# Shaping a minibinder against a Streptomyces DUF4253 protein

The target is a DUF4253 domain-containing protein from Streptomyces, possibly just one domain of it.

Target sequence: MLKRVLPQFAPALVAGRADPLFGLEEAGYSFARGRWQQWPDDHAACVREFLHAWWEHSLTDPNAVVPAHQVFVLCAEASGTVGPWLADWEKRTGDLSDLRLAETAAAWEYELLGDNVPWHIGWYEHDEEKMRAELVAWLLGHAAVRLHESGAGVDLQHRIRLLGLTGEDRWTDPHWPGHCY

Starting 92-residue minibinder: MDDIRLLYHVERNLDKIINGDLNVPEYKDYMHLIQKYFIKLDDDIDDDFFERKLREFNDKLHEYVETGKEEHVYEMIDIIIEMIEALIEILL

The target's site includes helical residues Y110, E111, L113, G114 and W171, and loop residues D115, N116, W119 to I121, W176 to G178 and Y181. Every substitution is in the binder, and residues numbered above 100 always belong to the target.

Structures and effects alike are computed, not measured, with each effect judged by comparing modelled interfaces. Each design is compared with the reference, the best design so far.

## 1. Y37F

What does Y37F do in helix 2? The prediction comes out about level, and the reference stays. Tyrosine packs on target Y110 and hydrogen-bonds to N116, whereas phenylalanine, lacking the hydroxyl, rests against G114. That bond appears dispensable here.

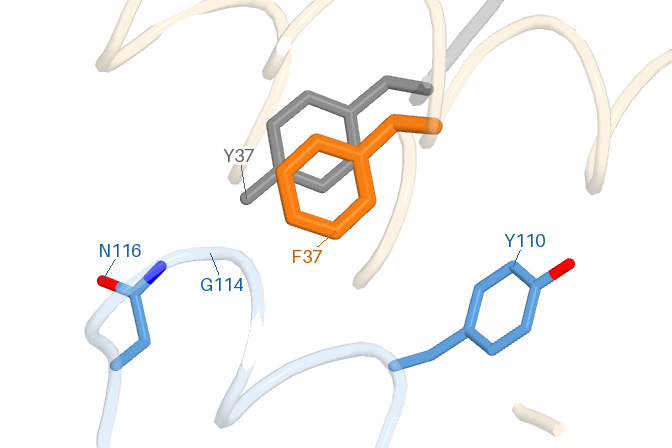
Y37F near target Y110, G114 and N116, with the old side chain gray, the new one orange and target residues blue. Here and below, any dashes link polar atoms that lie close in one sampled model; the description keeps to bonds found in a majority of the models.

## 2. M1S

How does M1S fare at the binder's N-terminus? It is far inferior by the score. Methionine lies against target Y110 and E111, but with serine the binder has no reliable placement. A small polar group may be unable to cover that surface.

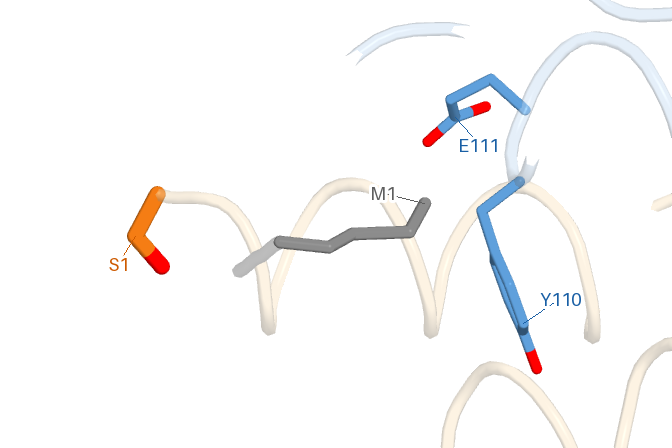
M1S laid onto the reference pose, beside target Y110 and E111.

## 3. K40G and N58I

What follows from K40G in helix 2 with N58I in helix 3? The calculation strongly disfavors the pair. K40 packs on target Y110 and N58 on Y181, while the variant finds no convincing pose. Glycine removes a side chain and can loosen a helix, but either substitution could be responsible.

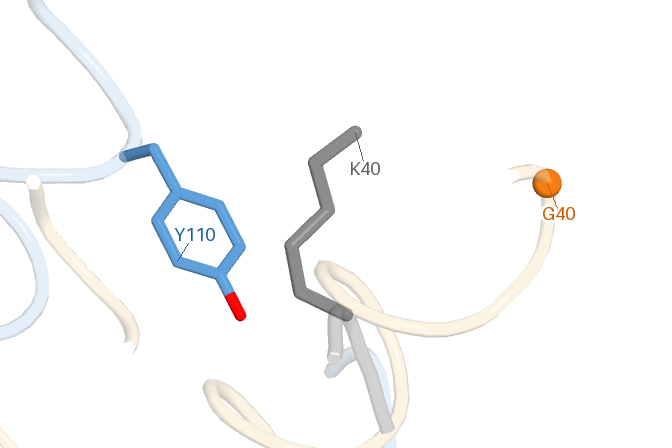
K40G laid onto the reference pose, beside target Y110.

## 4. K40F

And K40F on its own? This design comes out far behind in the prediction. Lysine's contact with target Y110 gives way to an uncertain binding mode. The position may suit a flexible chain with a polar tip better than a rigid ring.

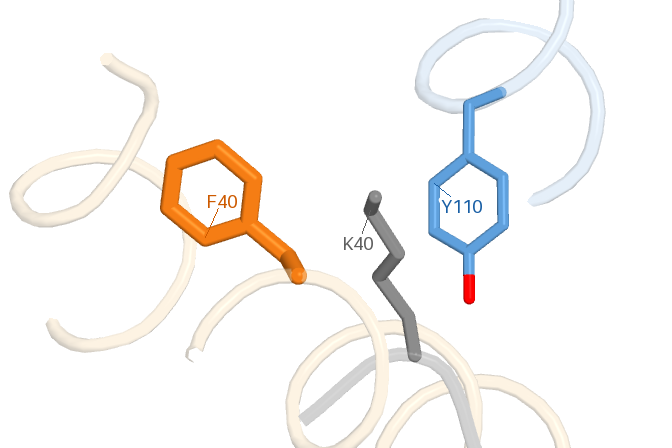
K40F laid onto the reference pose, beside target Y110.

## 5. K28R

What happens with K28R in helix 2? It is predicted to diminish binding sharply. Lysine lies against target W171, and with arginine no dependable complex emerges. The charge is unchanged, so the broader guanidinium group may be the difficulty.

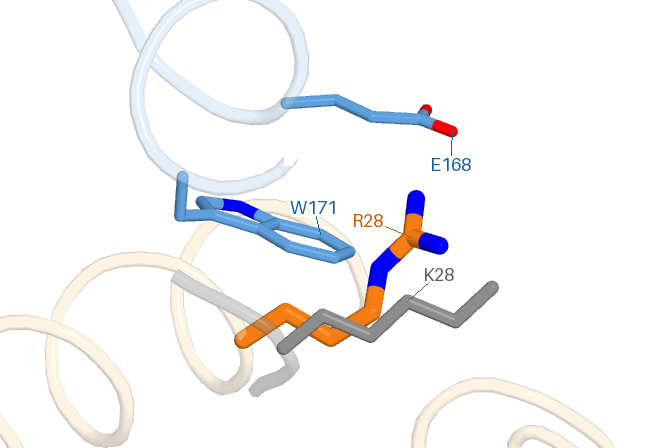
K28R near target E168 and W171.

## 6. M1R

Where does M1R leave the binder? It ends up far behind in the prediction, with no trustworthy pose to replace methionine's packing on target Y110 and E111. Taken with serine, this suggests that the starting design relies on a nonpolar chain here.

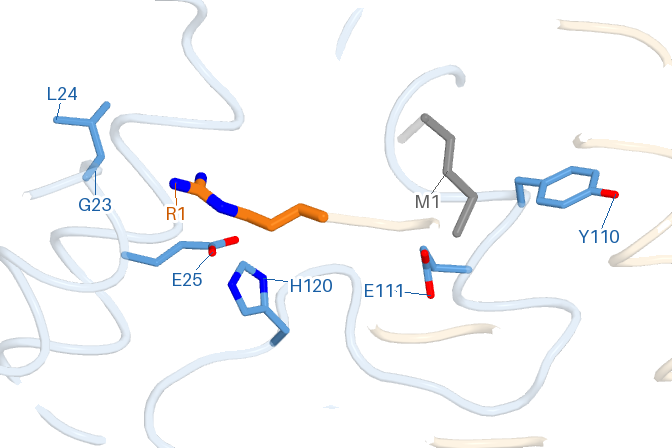
M1R laid onto the reference pose, with target residues including Y110, E111 and H120.

## 7. I39M

What is the effect of I39M in helix 2? The calculation disfavors it heavily. Isoleucine packs on target Y181, but the methionine variant cannot be placed with confidence. Both are hydrophobic, so the compact, branched shape may be what counts.

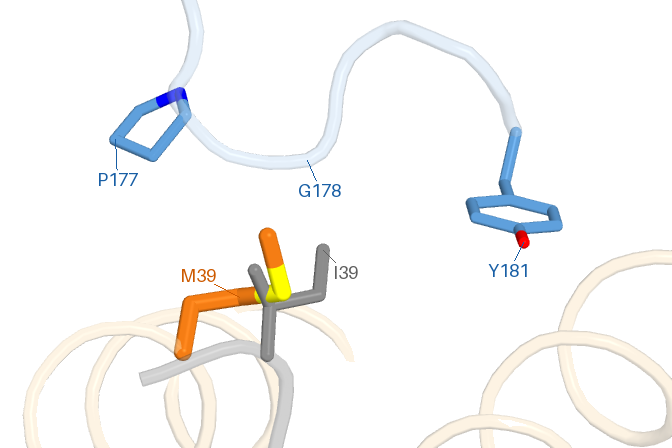
I39M near target P177, G178 and Y181.

## 8. L6R

How does L6R compare, in helix 1? It is greatly inferior by the score. Leucine packs on target Y110, which arginine only grazes, and binder M1 loses its contacts with Y110 and E111. A charged chain seems a poor substitute for leucine's nonpolar surface.

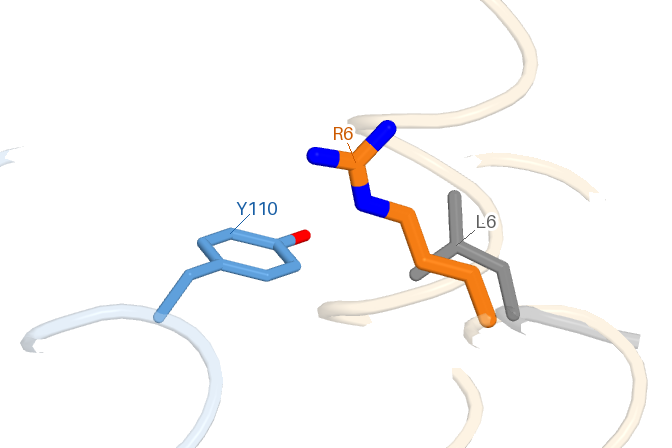
L6R beside target Y110.

## 9. M1R and K36F

What if M1R is combined with K36F in helix 2? Predicted binding falls steeply, and the pose is unresolved. In the reference, M1 touches target Y110 and E111, while K36 hydrogen-bonds with Y110 and packs among Y110, L113, W176 and P177. M1R alone has a similar result, so we learn little about phenylalanine.

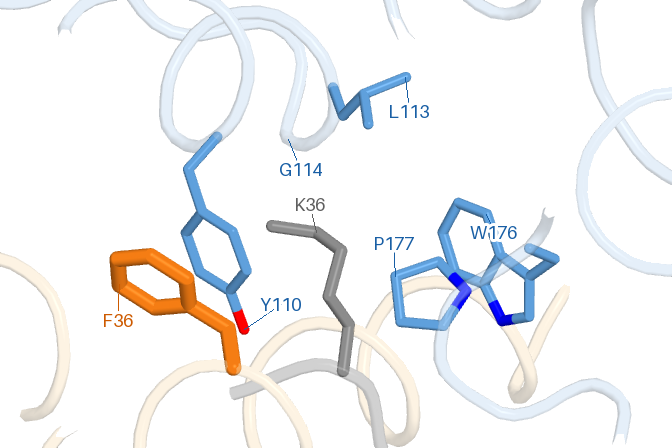
K36F laid onto the reference pose, among target Y110, L113, G114, W176 and P177.

## 10. L6Y

What does L6Y bring to helix 1? It comes out ahead in the prediction and becomes the reference. Leucine reaches only target Y110, whereas tyrosine packs on both Y110 and E111, plausibly thanks to its broad ring.

Binder Y37 also gains contact with G114, while H32 leaves W176. M1 loses its contacts, just as with L6R, so that loss alone does not decide the outcome.

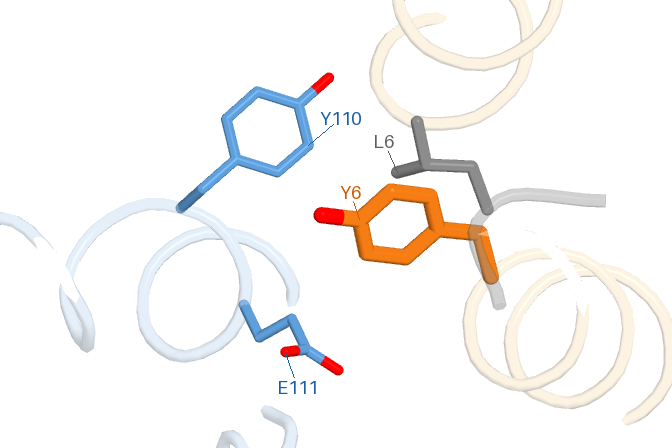
L6Y beside target Y110 and E111.

## 11. R5S

How does the calculation treat R5S in helix 1? It disfavors the substitution, and R5 stays. Arginine forms a salt bridge with target E111 and packs on W119; serine instead hydrogen-bonds to E111 and H120. Helix 2 gains some contacts and loses others, and binder Y6 leaves E111. The new bonds apparently cannot replace arginine's charge and reach.

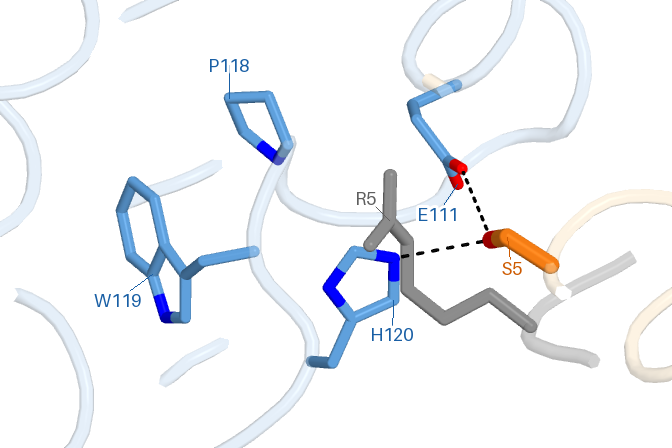
R5S near target E111, P118, W119 and H120.

## 12. R5Y and V65I

What about R5Y together with V65I in helix 3? The pair is far inferior by the score and yields no credible pose. Tyrosine cannot make R5's salt bridge to target E111, and isoleucine adds bulk where V65 meets W171. Their effects cannot be separated.

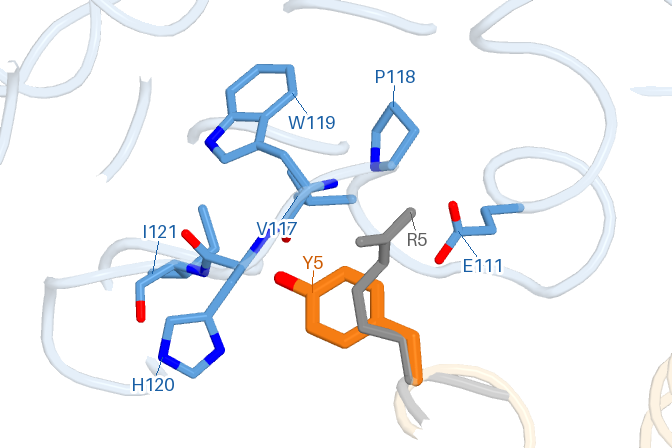
R5Y laid onto the reference pose, with target residues including E111, W119, H120 and I121.

## 13. H9G

What comes of H9G in helix 1? A large drop in binding is predicted, and the binder's placement becomes uncertain. Histidine hydrogen-bonds to target E111 and packs on E111 and N116. Glycine offers no side chain for either job and may also weaken the helix.

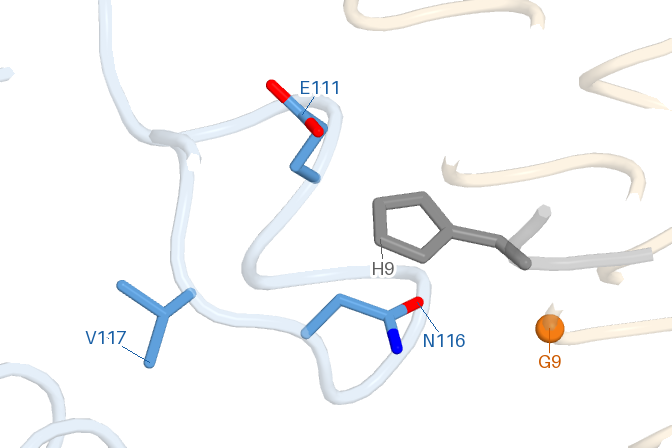
H9G laid onto the reference pose, near target E111, N116 and V117.

## 14. K36L and K40E

How do K36L and K40E fare together in helix 2? The calculation favors them, and both enter the reference. Leucine gives up lysine's hydrogen bonds with target Y110 but still packs among Y110, L113, W176 and P177, largely nonpolar neighbors that plausibly suit it. Glutamate packs on Y110 as lysine does.

Binder H32 and Q35 regain W176 and Q35 reaches G178, although L33 and Y37 lose some packing. The gain belongs to the pair.

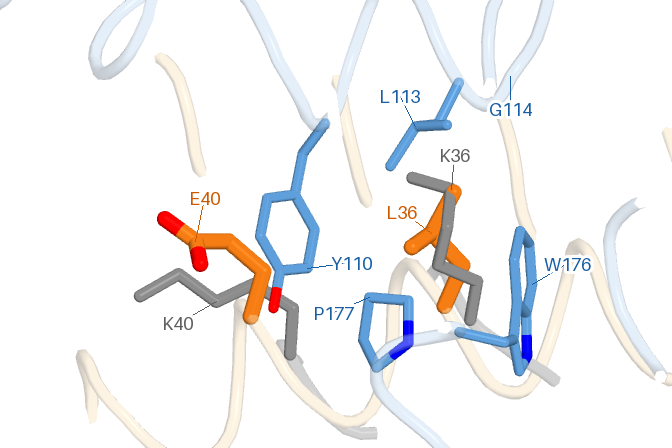
K36L and K40E near target Y110, L113, G114, W176 and P177.

## 15. L33K and E40K

What results from L33K with E40K, also in helix 2? They are predicted to boost binding, and this design becomes the reference. Leucine only brushes target L113 and G114, whereas lysine packs on G114 and D115 and forms a salt bridge with D115. Position 40, lysine again, stays against Y110.

Binder H9 and Y37 gain packing on E111, and Y37 on G114. The salt bridge is an appealing explanation, but L33K is not tested alone.

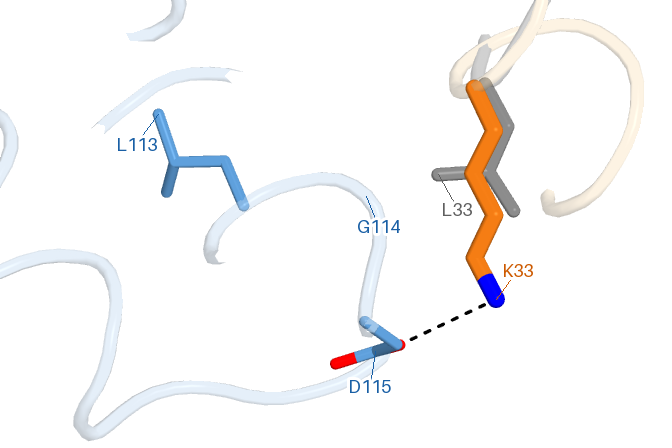
L33K near target L113, G114 and D115.

## 16. L36W and N58Y

Where do L36W in helix 2 and N58Y in helix 3 lead? They fall far behind the reference in the prediction. Tryptophan keeps leucine's packing partners and adds a hydrogen bond to the backbone of target Y110, while position 58 still meets Y181.

These local contacts do not explain the drop. Elsewhere, binder Y8 leaves I121, and H9 and Y37 lose packing on E111, so one or both larger rings may displace the binder.

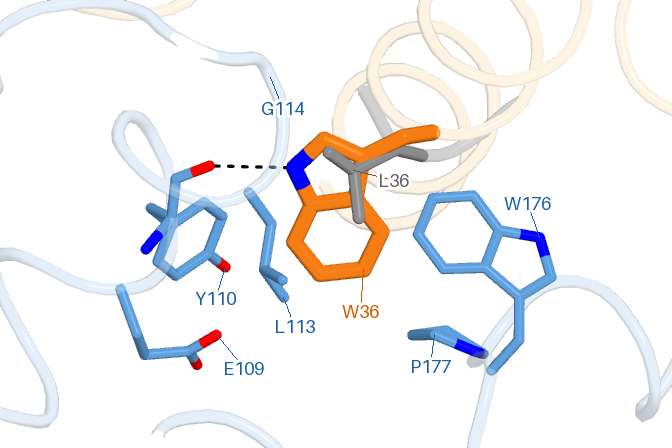
L36W near target E109, Y110, L113, G114, W176 and P177.

## 17. K33F and L36Y

What is the verdict on K33F with L36Y in helix 2? The calculation strongly disfavors them. Phenylalanine retains packing on target G114 and D115 and adds L113, but forfeits the salt bridge. Tyrosine keeps leucine's neighbors and hydrogen-bonds to E109.

Binder Y6 and Y37 gain contact with Y110, while R5 loses packing on E111 and W119, and Y8 on I121. Lost charge pairing, extra bulk or both could be at fault.

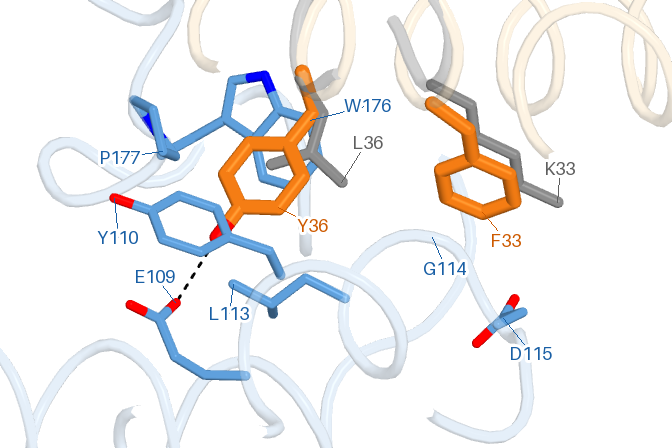
L36Y and K33F with target residues including E109, Y110, L113, D115 and W176.

## What this target wants

The best design is design 15, which differs from the start by L6Y, L33K and K36L. It is far superior to the start by the score, and its interface is modelled with confidence.

Final sequence: MDDIRYLYHVERNLDKIINGDLNVPEYKDYMHKIQLYFIKLDDDIDDDFFERKLREFNDKLHEYVETGKEEHVYEMIDIIIEMIEALIEILL

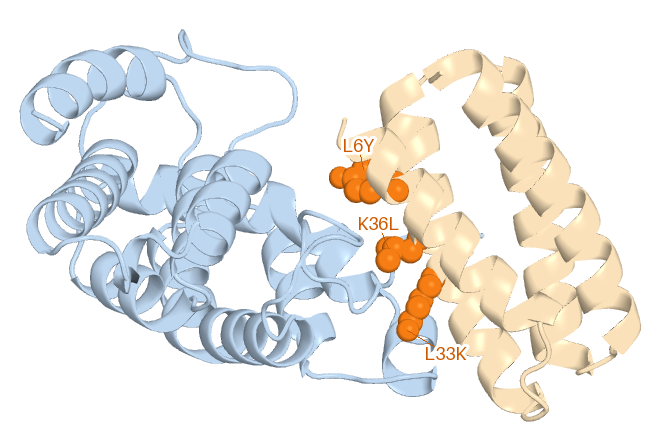
The final complex, with the target pale blue, the binder pale orange and side chains that differ from the start as orange spheres.

In helix 1, the predictions favor side chains that gather around target E111: a long cation at position 5, tyrosine at 6 and a hydrogen-bonding histidine at 9. Binder R5, Y8 and H9 also rest on I121.

In helix 2, they favor lysine at 33 facing target D115 and leucine at 36 among Y110, L113, W176 and P177, though each arrives with a second substitution. They also favor lysine at 28 against W171, isoleucine at 39 against Y181 and a flexible, charged chain at 40 against Y110. Position 37 accepts either aromatic residue in the starting design. Binder D29, H32 and Q35 engage the target's tryptophans, with N58 on Y181 and V65 on W171, but none is varied alone.

The predictions argue against shortening positions 5 or 9, arginine at 6 or 28, methionine at 39, phenylalanine at 40 and, in the starting design, serine or arginine at 1. Every design with an aromatic residue at 36 also falls behind, although a second substitution always clouds the cause.